# Designing a minibinder for a Lentzea ECF sigma factor

The target is an RNA polymerase sigma-70 factor (ECF subfamily) from Lentzea.

Target sequence: MGGERPERTLKGRPLSTPEPDQGFAEFFRTCLPVVTRTLTALNGDTRVVEDIAQDALLIAQHRWDDIHAYDKPEAWVLKVAIRLMRRWQQRHQHETPLVAVPAADVLEQVHEAEALHSALRRLSPRHREVVALHHLLGYPVSEIASVLVVGESTVRTHLTRGRAELRRILGGSDED

Starting binder: MSREARERVAALRARKRELHGQLAPQVRKVKRGEGDLEDDDEIFRLLRMMINTQWAIDNTKKEAAEAERAAQ

The predicted pose of the binder on its target:
């Protein structure tokens, strides 16, 4: 699991130069779509999502000297972005559930895809969030724990229960 | 949208149809109560691959739209 051990910052160089601007521009270009897509999967409202993603990256620009040396600076930005999104939701809707469902145009409009989409929407909000991050977007448990500010054991419990709930809903036999 | 962008989108849509063809029988199996955890893992794997394919479609369309605006 540590095959990506970074060569990291062995240069030892005093970086008071404008290197951050050059490195940040490339990071911005690559990170913005990832953060936007992740927030869209969690929230579903693309208008607000793009603004929040940009705000998170502006914060990252301010902190670039620190975070560019992190193993996963994109994960740091995502944590900030999710915190901003939750703050926005609290201010504007007072709804706690996030809609962590792929956009309709991601899944084709056939009966099987519609059933899966419907089942994902019926998960409890916490289970849906963790299932979406892990199974739909590929985030490892440790990163989900960091991003959502919960323990890894909590993430694993949510995954186990979320998968069981999804299977029960998709099966349809538990209630007709 | 340029010919190259249209061809890329068409290829990505064909890939997405392929993935859907693999996904549909797995979903039907679980809906009938016949699946297990291995089948759940396969459903999630295929779904993730479809999401990534759709992402590539959206990016190709977005880049093509930007190029069209620039050539206005």
């Amino acid at each position: 699991m540590g095959g990506e051990r970074p060569e990291r910052t062995l240069k030892g160089r005093p970086l008071s130069t404008p290197e951050p601007d050059q490195g940040f521009a490339e990071f911005f270009r690559t990170c913005l779509p990832v953060v936007t897509r992740t927030l869209t999967a969690l929230n579903g409202d693309t208008r607000v999502v793009e603004d929040i993603a940009q705000d998170a990256l502006l914060i990252a620009q301010h902190r670039w000297d620190d975070i560019h040396a992190y193993d996963k600076p994109e994960a740091w930005v995502l944590k900030v972005a999710i915190r901003l999104m939750r703050r926005w939701q609290q201010r504007h809707q007072h709804e706690t559930p996030l809609v962590a469902v792929p956009a309709a145009d991601v899944l084709e409009q056939v009966h099987e895809a519609e059933a899966l989409h419907s089942a994902l929407r019926r998960l409890s909000p916490r289970h849906r969030e963790v299932v979406a991050l892990h199974h739909l977007l590929g985030y490892p448990v440790s990163e989900i724990a960091s991003v959502l500010v919960v323990g890894e054991s909590t993430v694993r419990t949510h995954l186990t229960r979320g998968r069981a709930e999804l299977r029960r809903i998709l099966g349809g036999s538990d209630e007709d | 949208m340029s010919r190259e962008a249209r061809e890329r989108v068409a290829a990505l849509r064909a890939r997405k149809r392929e993935l859907h063809g693999q996904l549909a029988p797995q979903v039907r199996k679980v809906k009938r109560g016949e699946g297990d955890l291995e089948d759940d893992d396969e459903i999630f794997r295929l779904l993730r691959m479809m999401i990534n394919t759709q992402w590539a479609i959206d990016n190709t369309k977005k880049e093509a739209a930007e190029a069209e605006r620039a050539a206005q």

All structures and changes in binding described here come from computation, not experiment.

## 1. Binder position 40

What does serine in place of Asp40, in the second helix, do to the starting binder?

Result: The replacement is predicted to be damaging. Asp40 forms a salt bridge with the target's Arg167, and the variant has no reliable placement, perhaps because serine offers little in exchange. The starting binder remains the template, the best design so far.

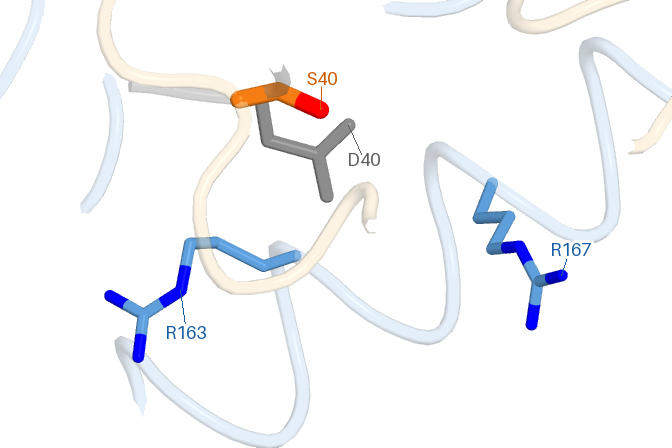
Serine in place of Asp40 near target Arg163 and Arg167, with the old side chain gray, the new one orange and target residues blue. Only one of the repeated predictions is pictured each time, with dashes for its possible hydrogen bonds; the discussion ignores those that don't recur across predictions.

## 2. Binder positions 55 and 59

What about arginine in place of Trp55 and aspartate in place of Asn59, further along that helix?

Result: This variant is expected to be a much stronger binder and becomes the template. Trp55 lies against target Pro33 and Arg37; Arg55 keeps only Arg37, despite their like charges. Neither residue at 59 makes a steady contact, so the local contacts do not explain the gain.

The binder also shifts. Its Asp36 takes over from Asp40 in pairing with target Arg167, while its Leu37 gains a backbone hydrogen bond to target Arg163 and touches target Leu166.

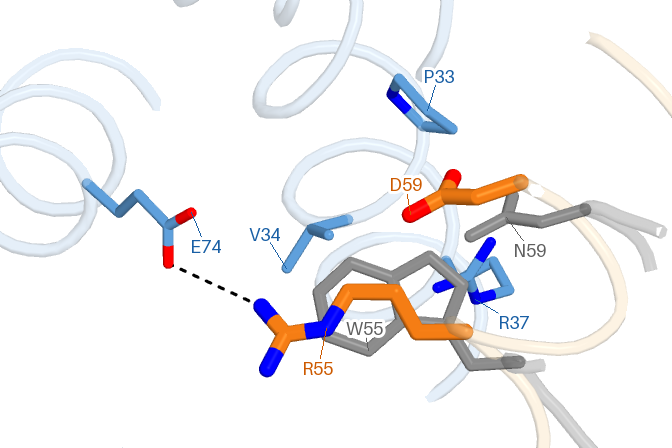
Arginine in place of Trp55 and aspartate in place of Asn59, with target Pro33 and Arg37.

## 3. Binder position 31

Does arginine in place of Lys31, in the first helix, matter?

Result: It is predicted to be tolerated, with little change, and is not kept. Both long, positively charged side chains rest against target Leu170.

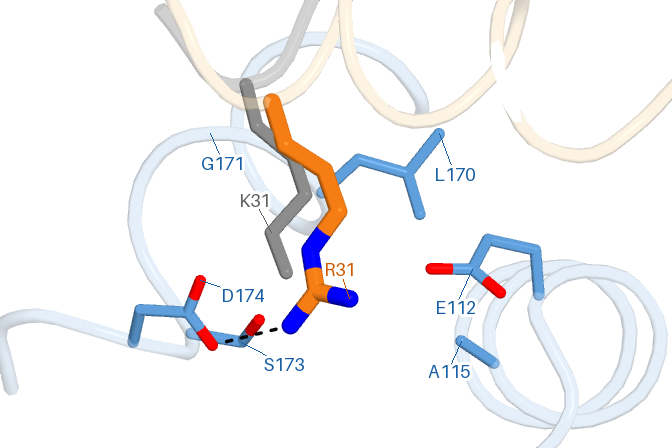
Arginine in place of Lys31, near target Ala115 and Leu170.

## 4. Binder position 33

How does glutamine in place of Gly33 fare in the loop between the helices?

Result: A much weaker binder is expected, so glycine stays. Gly33 only grazes target Arg167, yet the variant cannot be placed with confidence. The loop may need a backbone shape that glycine adopts more easily.

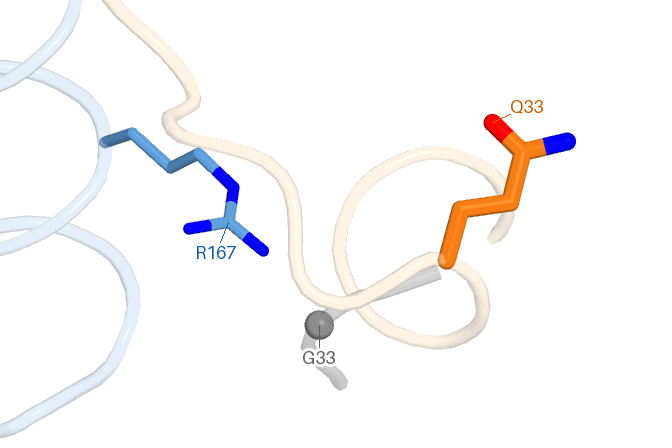
Glutamine in place of Gly33, laid onto the template's pose beside target Arg167.

## 5. Binder positions 23 and 36

What follows from phenylalanine in place of Leu23 and lysine in place of Asp36?

Result: The pair is predicted to be neutral and is not adopted. In the first helix, Phe23 keeps leucine's contact with target Leu116 and adds Glu112 and Ala113. In the loop, Lys36 trades the salt bridge to target Arg167 for a backbone hydrogen bond. Binder Val27 and Phe44 lose target Leu116 and Leu166, respectively, so gains and losses may cancel.

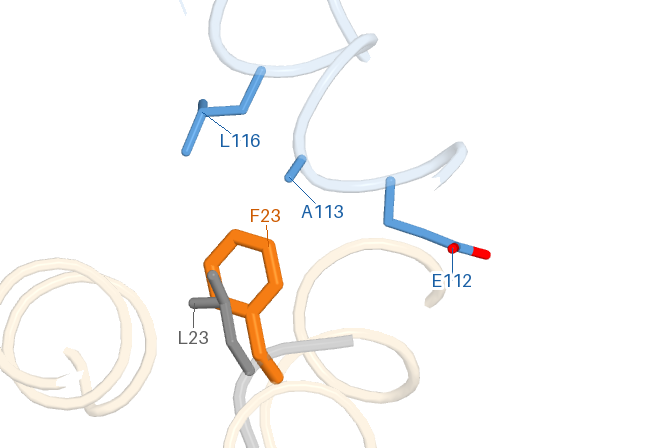
Phenylalanine in place of Leu23, with target Glu112, Ala113 and Leu116.

## 6. Binder positions 44 and 55

How does the second helix take isoleucine in place of Phe44 and glutamine in place of Arg55?

Result: Together they are predicted to be severely damaging, and the template stands. Phe44 nestles among target His135, Arg163 and Leu166, while Arg55 meets target Arg37. The variant has no dependable pose. Shorter, branched isoleucine may fill the ring's space poorly, but either replacement could be responsible.

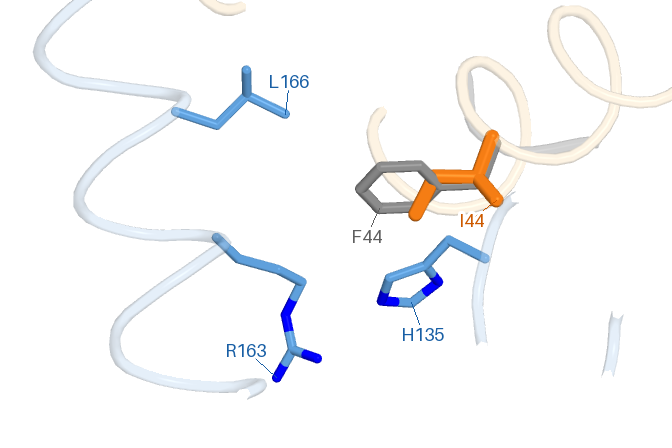
Isoleucine in place of Phe44, overlaid on the template's pose with target His135, Arg163 and Leu166.

## 7. Binder positions 30 and 43

What happens with glutamate in place of Val30 and valine in place of Ile43, one in each helix?

Result: The variant is expected to be a far weaker binder and is set aside. Val30 contacts target Arg167 and Leu170, and Ile43 brushes target Leu116. The variant sits differently, with Glu30 forming a salt bridge to target Arg163 and Val43 touching the same arginine. A charge may be unwelcome at Val30's largely nonpolar contact, though that effect is not isolated.

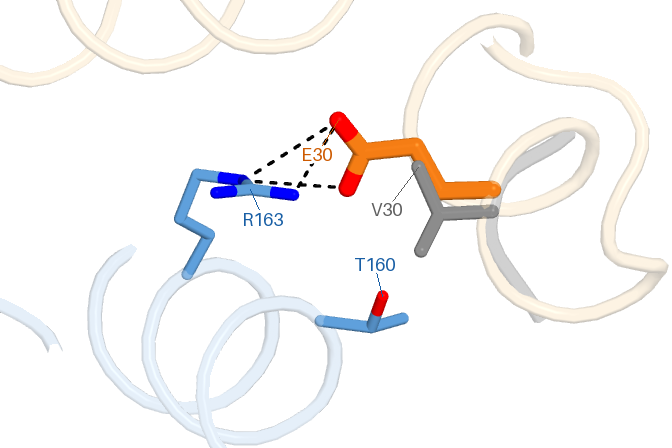
Glutamate in place of Val30 near target Thr160 and Arg163, with the template laid onto the new pose.

## 8. Binder positions 44 and 55

What of methionine in place of Phe44 with tyrosine in place of Arg55?

Result: This combination is predicted to be highly damaging and is dropped. No credible arrangement replaces the template's contacts with target His135, Arg163, Leu166 and Arg37. Flexible methionine may be a poor substitute for a flat ring, although position 55 again changes too.

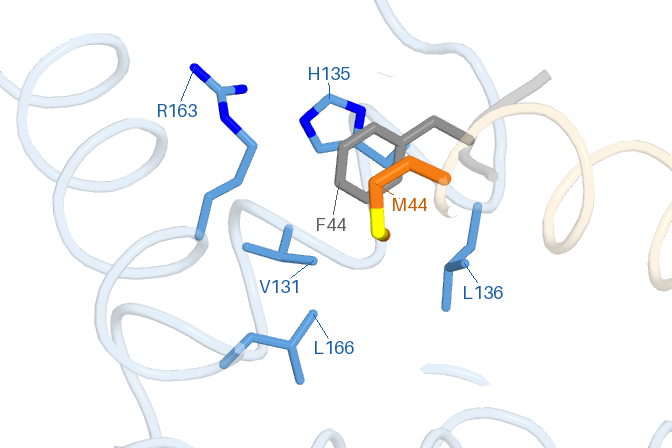
Methionine in place of Phe44, among target Val131, His135, Arg163 and Leu166.

## 9. Binder positions 38 and 39

What do aspartate in place of Glu38 and alanine in place of Asp39 do early in the second helix?

Result: They are expected to give a much weaker binder, and neither is kept. Glu38 hardly reaches target Arg163, but Asp39 forms a salt bridge with it, hydrogen-bonds to target His134 and touches target His135. Alanine's side chain can make neither polar bond, a plausible reason why the pair leaves the pose uncertain.

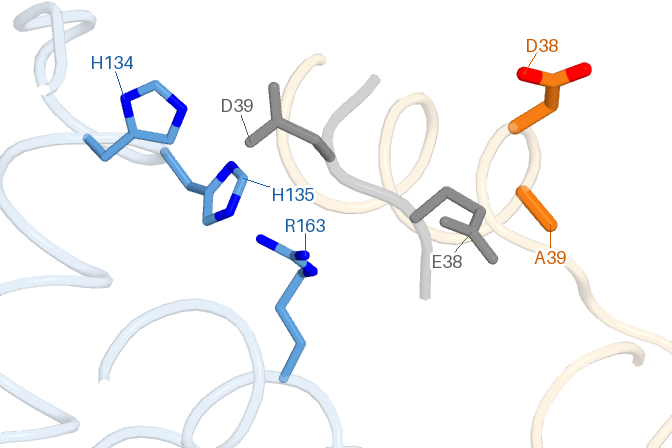
Aspartate in place of Glu38 and alanine in place of Asp39, laid onto the template's pose with target His134, His135 and Arg163.

## 10. Binder position 31

How does glycine in place of Lys31 compare with the template?

Result: The replacement is predicted to be very damaging, so lysine stays. The side chain that meets target Leu170 is gone, and no reliable pose emerges. Glycine may also loosen the first helix.

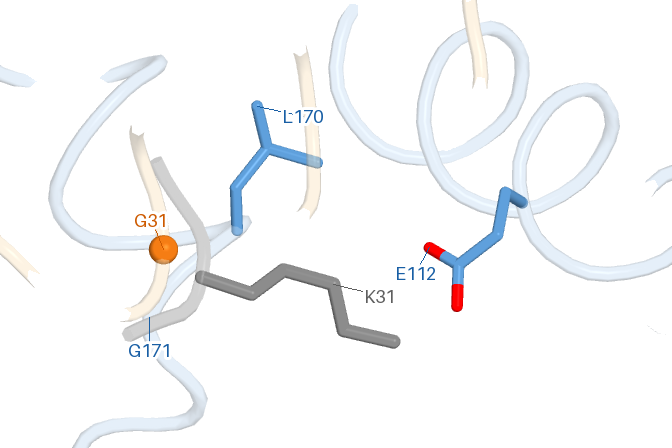
Glycine in place of Lys31, overlaid on the template's pose near target Glu112, Leu170 and Gly171.

## 11. Binder position 40

What is the effect of isoleucine in place of Asp40?

Result: It is predicted to be advantageous, and the variant becomes the template. Asp40 has no steady partner after variant 2, whereas Ile40 lies against target Arg163, Leu166 and Arg167. Leucine and the hydrocarbon stems of the arginines probably suit a nonpolar neighbour.

The pose shifts: binder Asp41 pairs with target Arg163, and binder Ile43 and Phe44 engage target Leu116 and Val131, respectively. The contacts that binder Asp36 and Leu37 gain in variant 2 are lost.

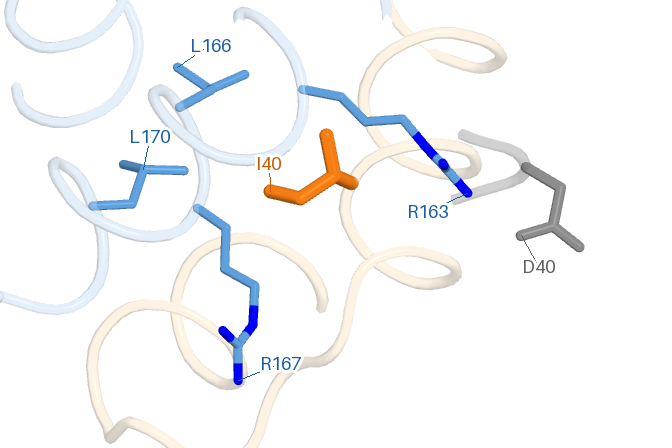
Isoleucine in place of Asp40 beside target Arg163, Leu166 and Arg167, with the previous template laid onto the new pose.

## 12. Binder positions 31 and 55

What comes of arginine in place of Lys31 plus tryptophan in place of Arg55?

Result: A stronger binder is expected, and both replacements enter the template. Either residue at 31 touches target Ala115 and Leu170. Trp55 keeps the contact with target Arg37 without the like charge and also reaches target Leu137, while binder Asp59 gains a salt bridge to that arginine. Since Arg31 alone is predicted to be neutral in variant 3, tryptophan is the likelier cause, though the templates differ.

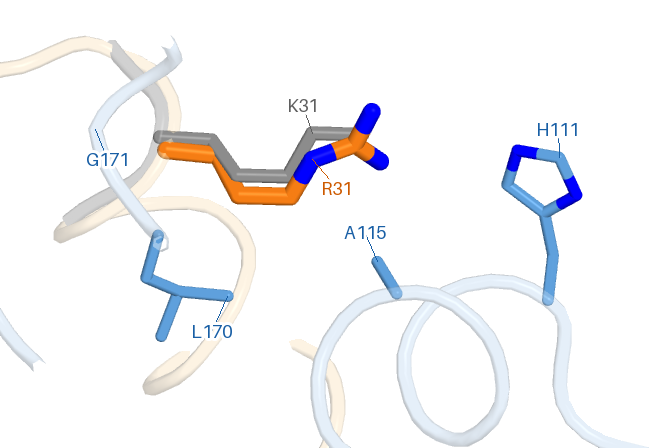
Arginine in place of Lys31, with target His111, Ala115 and Leu170.

## 13. Binder positions 41 and 48

How do tyrosine in place of Asp41 and valine in place of Arg48 fare in the second helix?

Result: The pair is predicted to be strongly damaging and is discarded. Asp41 forms a salt bridge with target Arg163 and Arg48 leans on target Leu136, whereas the variant has no trustworthy placement. Tyrosine's lack of charge, valine's shorter reach or both may be responsible.

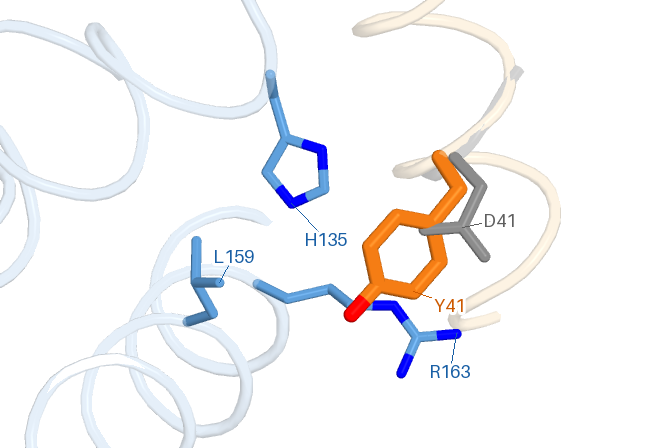
Tyrosine in place of Asp41, laid onto the template's pose near target His135, Leu159 and Arg163.

## 14. Binder position 47

Does methionine in place of Leu47, in the same helix, make a difference?

Result: Methionine is predicted to be tolerated without clear benefit, so leucine stays. Both touch target Leu116 and Leu136, and methionine exchanges target Leu107 for Leu120. This hydrophobic patch seems to accept either similarly sized side chain.

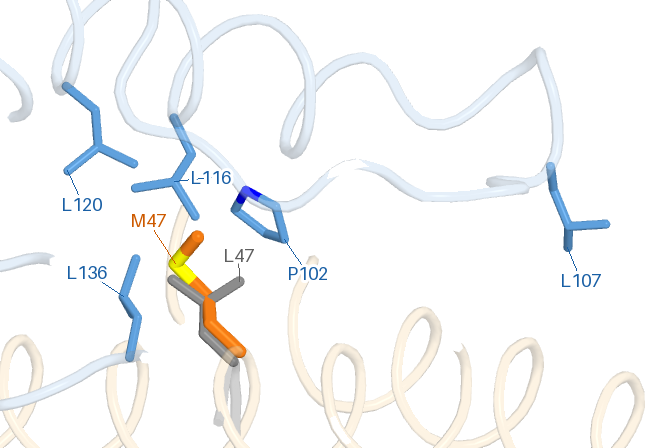
Methionine in place of Leu47, among target Leu107, Leu116, Leu120 and Leu136.

## 15. Binder positions 23 and 47

What about tryptophan in place of Leu23 with phenylalanine in place of Leu47?

Result: The variant is expected to be a weaker binder and is not kept. Both rings retain the leucines' contacts; Trp23 adds target Leu107, Glu112 and Ala113, and Phe47 adds target Ala103. Binder Phe44 and Met50 also gain contacts. However, binder Val27 and Ile43 lose target Leu116, and binder Val30 loses target Arg167, suggesting that the added bulk displaces useful packing.

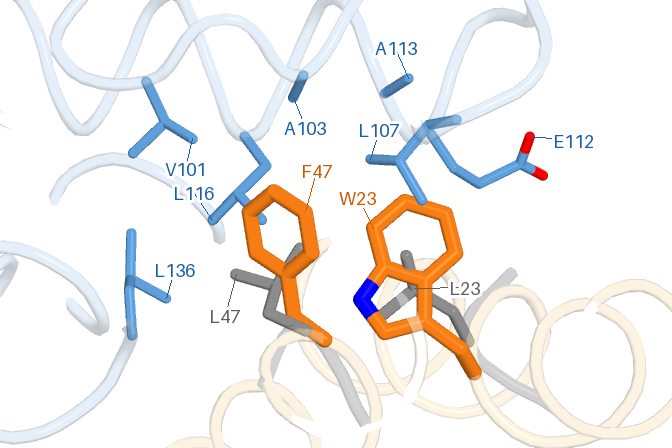
Tryptophan in place of Leu23 and phenylalanine in place of Leu47, with target Ala103, Leu107, Glu112 and Leu116.

## What does this target want from a binder?

Variant 12 is best overall and is expected to be a much stronger binder than the start, from which it differs by Arg31, Ile40 and Asp59.

Final binder: MSREARERVAALRARKRELHGQLAPQVRKVRRGEGDLEDIDEIFRLLRMMINTQWAIDDTKKEAAEAERAAQ

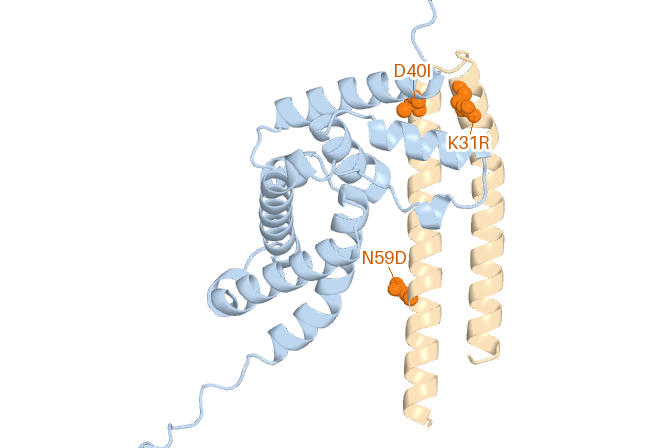
The final complex, with the target pale blue, the binder pale orange and side chains that differ from the start as orange spheres.

The predictions favor a nonpolar centre. Binder Leu23, Val27, Ile43 and Leu47 gather around target Leu116, while binder Ile40 and Phe44 cover target Leu166 and its neighbours. Binder Val30 and a long side chain at 31, lysine or arginine, meet target Leu170.

Complementary charges surround this centre: binder Arg28, Asp41 and Asp59 pair with target Glu112, Arg163 and Arg37, respectively. Binder Trp55 adds aromatic packing against target Arg37 and Leu137.

In the binder, the predictions disfavor glycine at 31, glutamine at 33 and serine at 40. Paired replacements argue, less specifically, against losing Phe44, Asp39, Asp41 or Arg48, placing glutamate at 30, or putting large rings at both 23 and 47.